A tyrosine on one of the target's strands sits at the heart of this binding site, with side chains from all three helices of a 75-residue minibinder gathered around it. The target is a reverse transcriptase RNase H-like domain-containing protein from butterflies (Papilionoidea), and the sequence here may be just one domain of it.

Target sequence: MRLMSFKNRLCETPILGYPDQDGEYVVDTDASGIGIGGVLSQVKGEHEQVIAYFSKSLSKPERNYCVTRRELLAVVKTLQHFSKYLLGRKFRLRTDHAALKWLLQFKNPEGQVARWIEQLQEYDFCY

Starting binder: MTEEERIAEATEFQHEFARLANEALAEARERGEKFYSISAMKVQVAAKVAKRIMKKRGITEEEFSELQKLFLESQ

A model of the two together, with the target as the first chain:
């Protein structure tokens, strides 16, 4: 089975000079002890412009997740929220790289980890 | 409220949010504010802008989320 690896997802050099009207989408995510959030932006010329914001309060069990798990939840839920813009196109994902690396390097994932890896494989992103 | 009116409300909401969020981020960058990371900065600044607009318009977090979803789906 071909698994997505952290190294295959690293952004190389930025593409300079591509057309502004189709500027790169950028997703930023962050998690706190009580909530998760994400921001969808688009690069237009030399400027990165915010388009939309996602947030969700954490449920009682979710507030008990460790930091890494909350950061991954922020990624998964943010991508789901913006999926209409993100499916079928490459975008830059900015988040906790250590959390993503940990998730994507699982050898025999089960349960929620396996579902998250499967969900993330639907997207074509770099970091 | 008609679907067209709801979409127009969602569009106006989104334009206000985007304008204010981009302004707030530019100001934070100019002041040299320290954040854990770029992604944390953008999310936290955007959250503050969203909360301010929600308070101003008297809408709940759920209503804000529905307006954002409606806008995105209408594009």
């Amino acid at each position: 089975m071909r698994l997505m690896s952290f190294k295959n997802r690293l952004c190389e050099t930025p593409i300079l000079g591509y057309p502004d009207q189709d500027g790169e989408y950028v997703v930023d995510t962050d998690a706190s002890g009580i909530g998760i959030g994400g921001v969808l932006s688009q690069v237009k010329g030399e400027h990165e412009q915010v388009i939309a914001y996602f947030s969700k309060s954490l449920s009682k069990p979710e507030r008990n997740y460790c930091v890494t798990r909350r950061e991954l939840l922020a990624v998964v839920k943010t991508l789901q929220h913006f999926s209409k813009y993100l499916l079928g196109r490459k975008f830059r994902l900015r988040t906790d790289h250590a959390a993503l690396k940990w998730l994507l390097q699982f050898k025999n994932p089960e349960g929620q980890v396996a579902r998250w890896i499967e969900q993330l494989q639907e997207y074509d992103f770099c970091y | 409220m008609t679907e067209e009116e709801r979409i127009a409300e969602a569009t106006e909401f989104q334009h206000e949010f985007a304008r204010l969020a981009n302004e707030a981020l530019a100001e934070a960058r100019e002041r040299g504010e320290k954040f854990y990371s770029i992604s944390a900065m953008k999310v936290q600044v955007a959250a503050k802008v969203a909360k301010r607009i929600m308070k101003k318009r008297g809408i709940t977090e759920e209503e804000f989320s529905e307006l954002q979803k409606l806008f995105l789906e209408s594009q």

That tyrosine is Tyr53. Nearby, the target offers exposed backbone from Val50 to Ser55 and an acidic patch around Asp28 and Asp30. Each trial makes mutations in the template, meaning the best binder so far. Nothing here has been tested at the bench: structures and effects on binding are all computed.

## Trial 1: Ala47Glu

Ala47Glu, set against the template, is predicted to be about equivalent. Old and new side chains both rest on the target's Tyr53 from helix 2, though the binder's Gln44 loses its hydrogen bond to target Asp30. Glutamate's carbon stem may stand in for alanine's methyl group. The template keeps alanine.

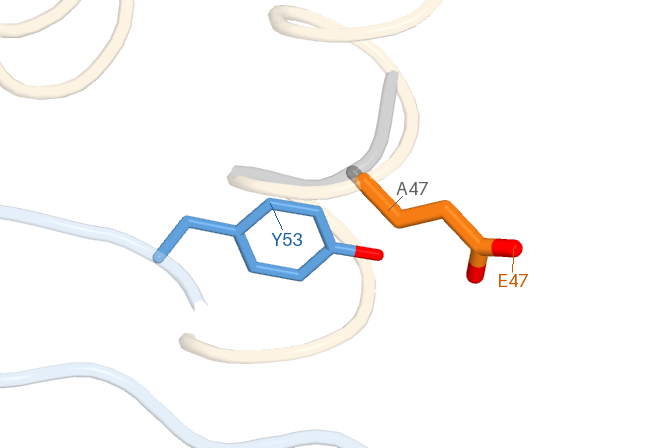
Ala47Glu beside target Tyr53, with the old side chain in gray, the new one in orange and the target's residues in blue. Only one of the repeated predictions is pictured each time, with dashes for its possible hydrogen bonds; the text follows the consensus of the predictions, so the two can differ.

## Trial 2: Ser65Asn

Against the target, the Ser65Asn form is predicted to perform better than the template. Serine, on helix 3, only grazes the target's His81. Asparagine lies against both His81 and Phe54 and hydrogen bonds to the backbone of target Ser55, so its longer reach probably helps. Nearby, the binder's Glu61 gains contacts along target Ser55 to Ser57. Asn65 joins the template.

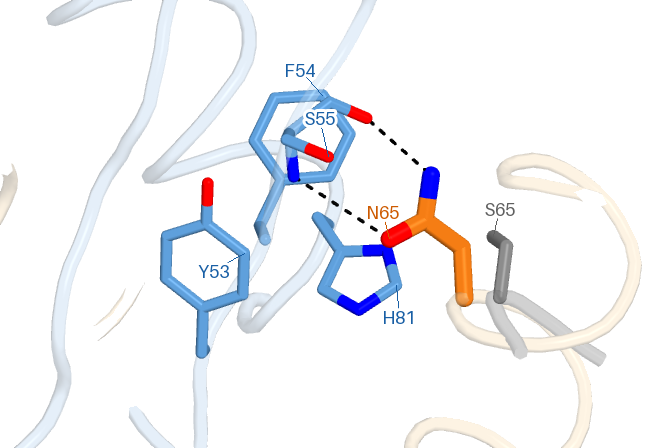
Ser65Asn with target Tyr53, Phe54, Ser55 and His81.

## Trial 3: Gln14Tyr, Ser39Arg, Lys42Tyr

When Gln14Tyr, Ser39Arg and Lys42Tyr are introduced, the modelled complex is far weaker. Tyr14, on helix 1, preserves a hydrogen bond to the backbone of target Ile51, and Arg39, on helix 2, adds a salt bridge to target Asp30. Tyr42, however, trades lysine's salt bridges with target Asp28 and Glu48, and its hydrogen bond to Ser41, for contact with Val50. That trade is a plausible cost, although the mutations cannot be separated. None is kept.

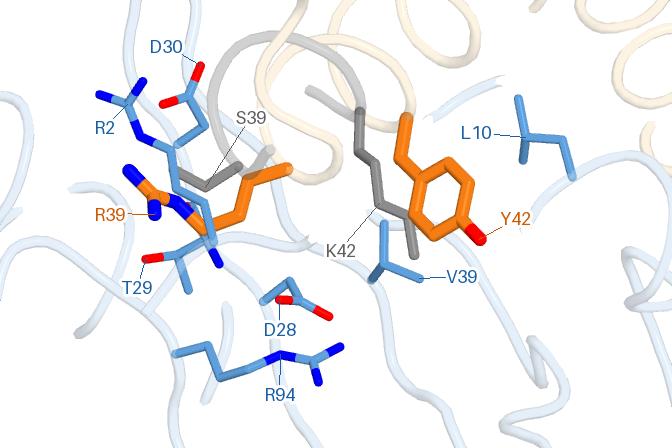
Lys42Tyr and Ser39Arg with target residues including Asp28, Asp30 and Arg94.

## Trial 4: Asn22Leu

For Asn22Leu versus the template, the prediction is worse binding. On helix 1, asparagine touches the target's Gln49 and Val50 and hydrogen bonds to the Val50 backbone. Leucine retains only the nonpolar contact with Val50, while the binder's Phe17 and Ala21 slip off that residue. The two side chains are similar in size, which suggests that the polar amide matters. Asn22 stays.

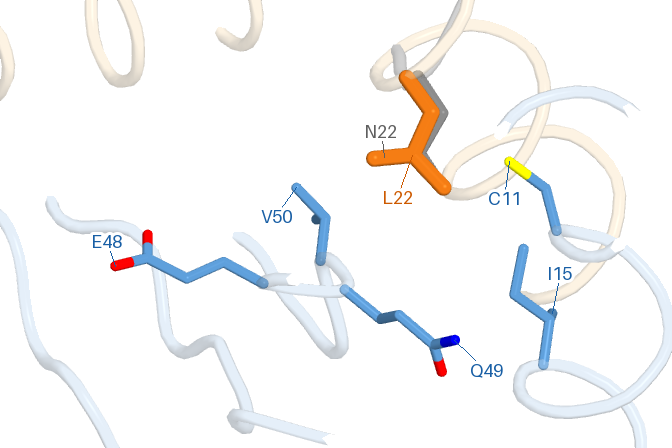
Asn22Leu near target Glu48, Gln49 and Val50.

## Trial 5: Arg31Lys

The Arg31Lys form is expected to perform on a par with the template. This helix 1 position has no lasting contact with the target in either form, and the positive charge is conserved. The template is unchanged.

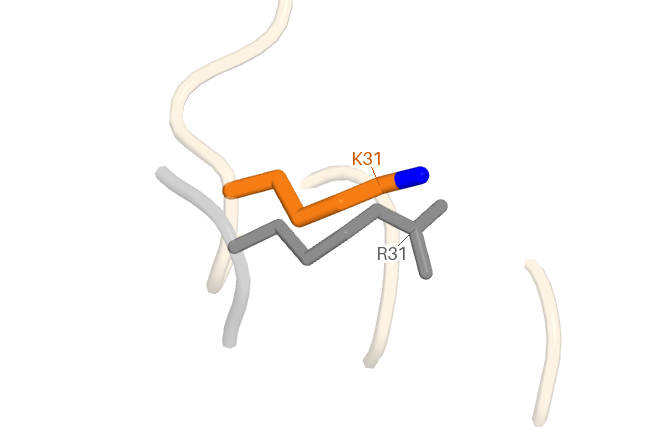
Arg31Lys, with no target residue near enough to draw.

## Trial 6: Phe17Val

With Phe17Val in place, the complex is predicted to be weaker. The phenylalanine ring extends from helix 1 to the target's Val50, Ala52 and Tyr53, whereas valine makes no stable contact. Being hydrophobic is apparently not enough without the length to span the gap. Phe17 stays.

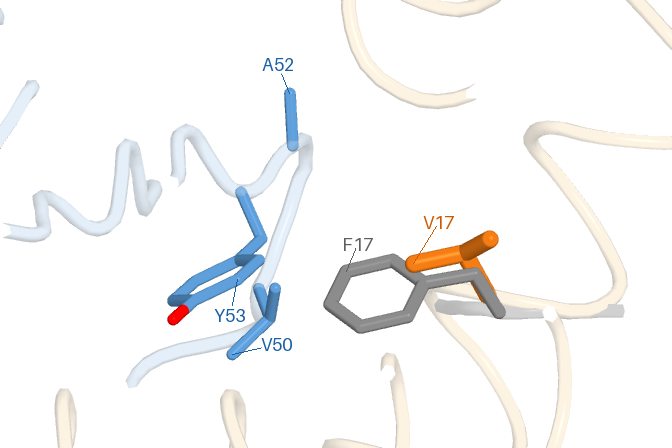
Phe17Val facing target Val50, Ala52 and Tyr53.

## Trial 7: Ala40Arg, Lys42Met, Val43Trp

Ala40Arg, Lys42Met and Val43Trp, compared with the template, give worse predicted binding. All lie on helix 2. Arg40 gains a salt bridge to target Asp30, but Met42 loses lysine's salt bridges and hydrogen bond. Trp43 leaves the target's Asp28 and Thr29 and stretches to Ile36, Tyr53 and the Phe54 backbone. The lost charge at 42 may be responsible, or the bulk over target Gly37 and Gly38, or both. The set is dropped.

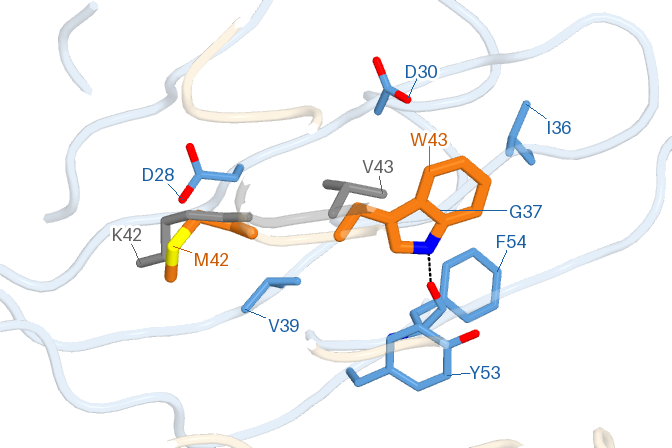
Val43Trp and Lys42Met with target residues including Asp28, Asp30, Gly37 and Tyr53.

## Trial 8: Ala18Leu, Ala21Ser

Against the target, the form with Ala18Leu and Ala21Ser is computed to do worse than the template. On helix 1, Leu18 settles onto target Val50 and Ile51, which alanine only brushes, while Ser21 loosens alanine's contact with Val50. A hydroxyl may suit that nonpolar spot poorly, or leucine may nudge the helix. Both alanines remain.

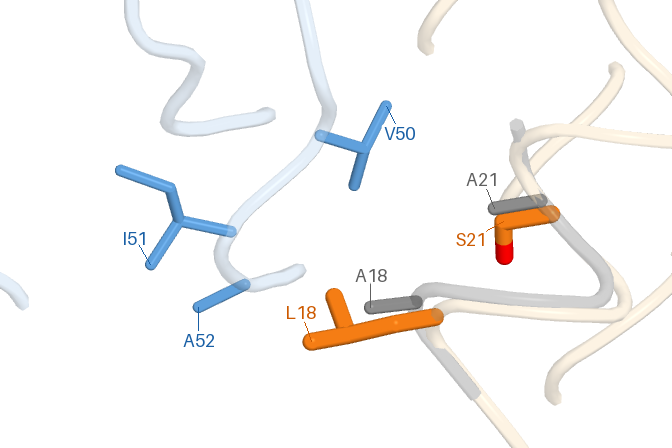
Ala18Leu and Ala21Ser alongside target Val50, Ile51 and Ala52.

## Trial 9: Phe17Met, Asn22Leu, Gln68Phe

When Phe17Met, Asn22Leu and Gln68Phe go in together, the predicted complex is far weaker. The binder shifts on the target. Met17 holds on to target Tyr53 but not Val50 or Ala52, and Leu22 has no steady partner. On helix 3, Phe68 lies against target Ala52 and Tyr53 without glutamine's backbone hydrogen bond. Asn22Leu is unfavorable alone, so it likely explains part of the drop. The template stands.

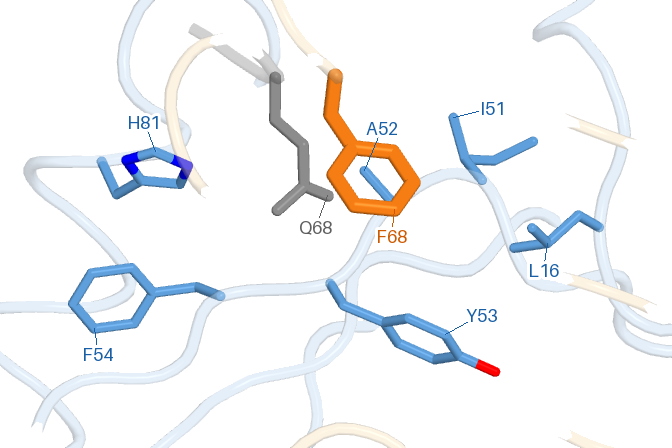
Gln68Phe with target residues including Ala52, Tyr53, Phe54 and His81.

## Trial 10: Asn22His, Asn65Thr

Asn22His with Asn65Thr, relative to the template, comes out far worse in predicted binding. His22 abandons the target's Gln49 and Val50 for Leu16, and Thr65 merely skims target His81. Each asparagine had hydrogen bonded to the target's backbone, and neither replacement does, which suggests that geometry counts as well as polarity. Both asparagines stay.

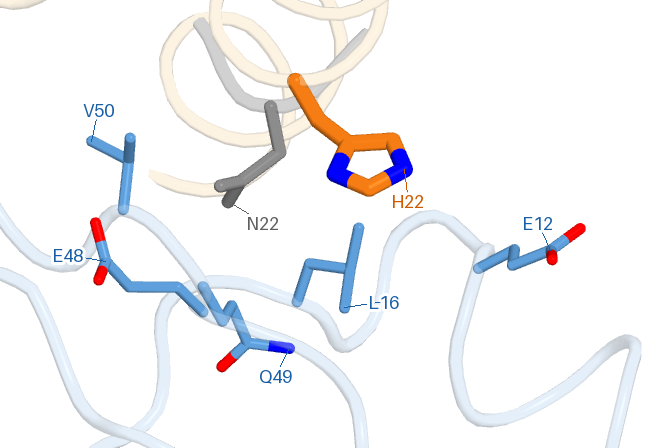
Asn22His near target Leu16, Gln49 and Val50.

## Trial 11: Glu73Arg

The Glu73Arg form is modelled as roughly level with the template. Glutamate, near the end of helix 3, leans on the target's Lys84, and arginine finds no regular partner. Since even a charge reversal changes little, this contact seems to be a minor one. Glu73 is retained.

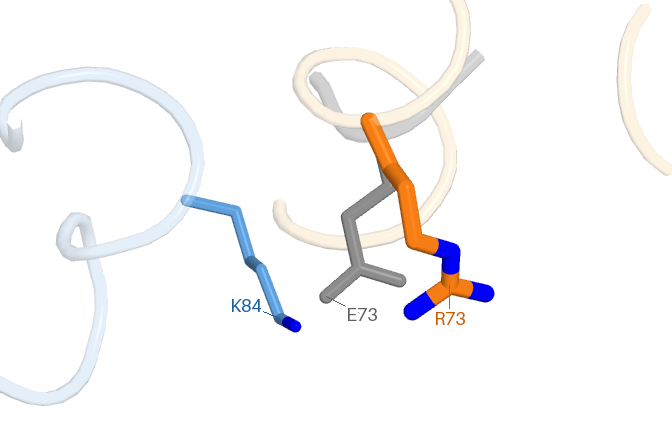
Glu73Arg beside target Lys84.

## Trial 12: Tyr36Lys, Ile38Glu

Introducing Tyr36Lys and Ile38Glu makes the predicted complex tighter. In the loop before helix 2, Tyr36 has no persistent target contact, but Lys36 forms salt bridges with target Asp30 and Glu71. Ile38 only brushes target Asp28 and Arg94, and Glu38 sits near the like charge of target Glu48. The lysine looks the likelier source of the gain, though it is not tested alone. Both mutations enter the template.

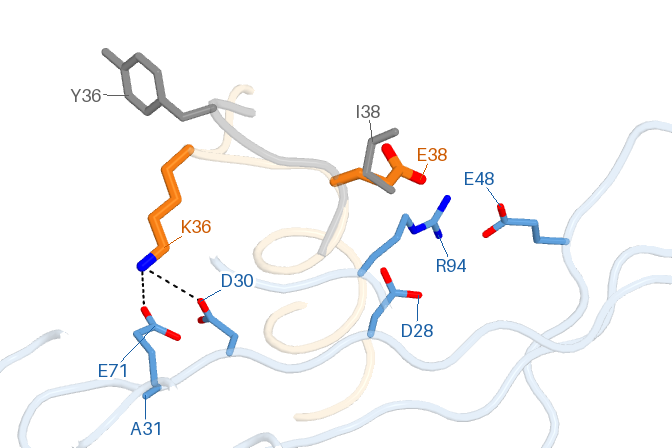
Ile38Glu and Tyr36Lys with target residues including Asp30, Glu48 and Glu71.

## Trial 13: Asn22Ser, Ala47Met, Glu73His

For Asn22Ser, Ala47Met and Glu73His against the template, the computed result is worse. Ser22 still hydrogen bonds to the backbone of target Val50, but loses asparagine's bond to Gln49 and its snug fit against both residues. Met47 and His73 keep their predecessors' target partners, Tyr53 and Lys84. This hints that the backbone bond is only part of what Asn22 supplies. None is carried forward.

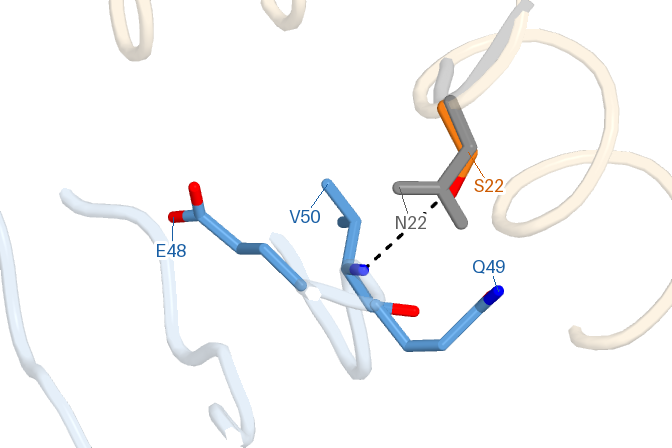
Asn22Ser with target Glu48, Gln49 and Val50.

## Trial 14: Asn22Ile, Ala50Trp

The form carrying Asn22Ile and Ala50Trp is predicted to perform far worse than the template. Ile22 loses asparagine's hydrogen bonds and hardly reaches target Val50. On helix 2, Trp50 meets target Tyr53 as alanine does, gaining no new partner for its bulk. Crowding there may compound the loss of the amide. Neither is kept.

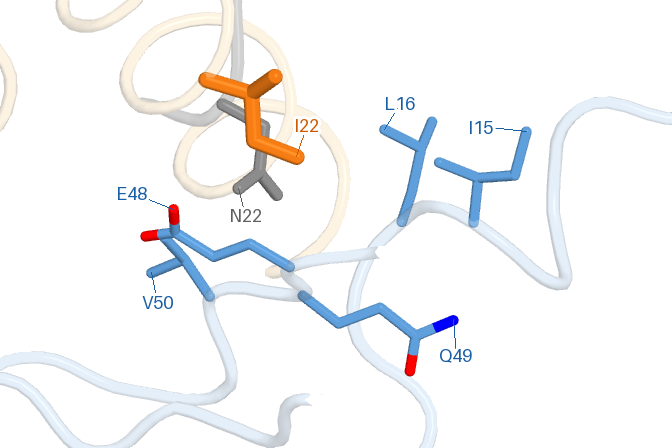
Asn22Ile near target Leu16, Gln49 and Val50.

## Trial 15: Gln14Ala, Ser39Ala, Gln68Thr

When Gln14Ala, Ser39Ala and Gln68Thr are introduced, the modelled complex is tighter. Ala14 and Thr68 give up hydrogen bonds to the target backbone at Ile51 and Tyr53, leaving only glancing contact. Ala39 nestles against target Asp28 and Arg94, without serine's hydrogen bonds to them.

The contacts do not explain the gain. Alanine's preference for helices may help, or the lost bonds may never have repaid the cost of removing polar groups from water. All three mutations join the template.

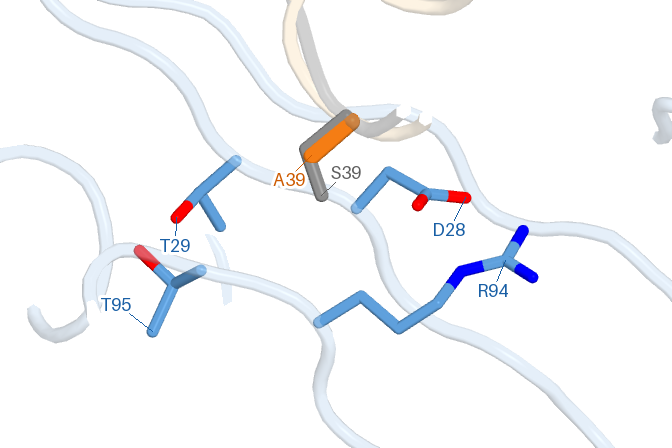
Ser39Ala with target Asp28, Thr29, Arg94 and Thr95.

## Trial 16: Ala18Glu, Ala47Ile, Phe64Met

Ala18Glu, Ala47Ile and Phe64Met, set against the template, are predicted to bind far worse. The contacts change too little to say why: position 18 still grazes target Val50 and Ile51, and positions 47 and 64 still meet target Tyr53. A charge beside nonpolar residues, a branched side chain in a tight space and a lost aromatic ring are all candidates. The template stays as it is.

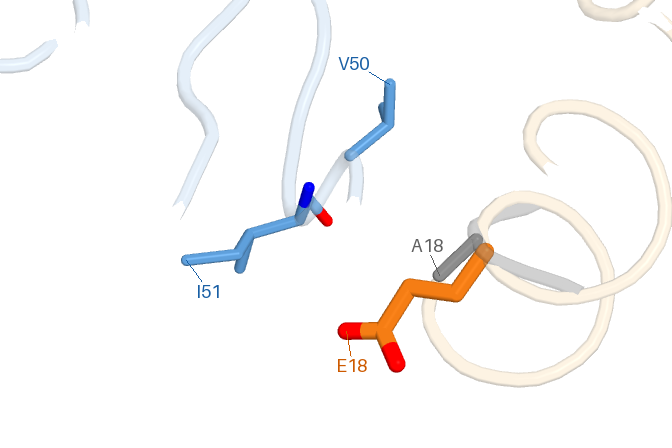
Ala18Glu beside target Val50 and Ile51.

## The resulting design

The best design comes from trial 15 and carries Gln14Ala, Tyr36Lys, Ile38Glu, Ser39Ala, Ser65Asn and Gln68Thr. It is predicted to bind far better than the starting binder, and its interface is modelled with confidence.

Final binder: MTEEERIAEATEFAHEFARLANEALAEARERGEKFKSEAAMKVQVAAKVAKRIMKKRGITEEEFNELTKLFLESQ

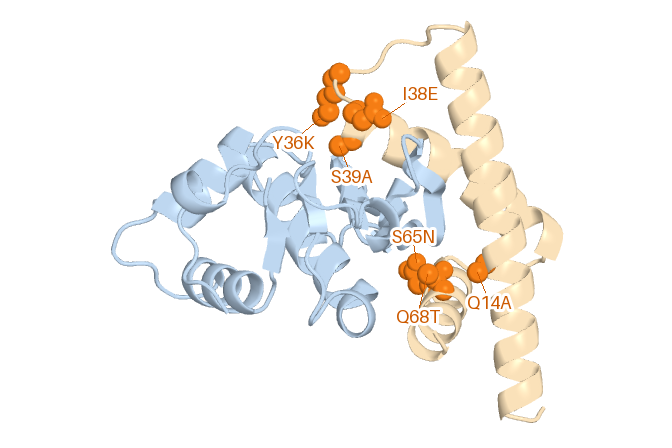
The whole final complex, with the target in pale blue, the binder in pale orange and side chains that differ from the start as orange spheres.

## What this target wants

The predictions favor a nonpolar cradle for the target's Tyr53, built from the binder's Phe17 and Phe64 and alanines at 46, 47 and 50, with Ala21 resting on target Val50. On either side, they favor asparagines at binder positions 22 and 65, whose amides reach the target backbone at Val50 and Ser55. Toward the target's acidic residues, the best design presents Lys36 and Lys42, with compact Ala39 and Val43 lying against the strands. Glutamines at binder positions 14 and 68 appear dispensable, and positions 31 and 73 tolerate the single mutations tried.

The clearest things to avoid are shortening Phe17 to valine and replacing Asn22, as every variant without that asparagine is predicted to bind worse. With less certainty, because these mutations come in groups, the predictions also disfavor removing Lys42, putting tryptophan at 43 or 50, and disturbing the binder's alanines at 18 and 21.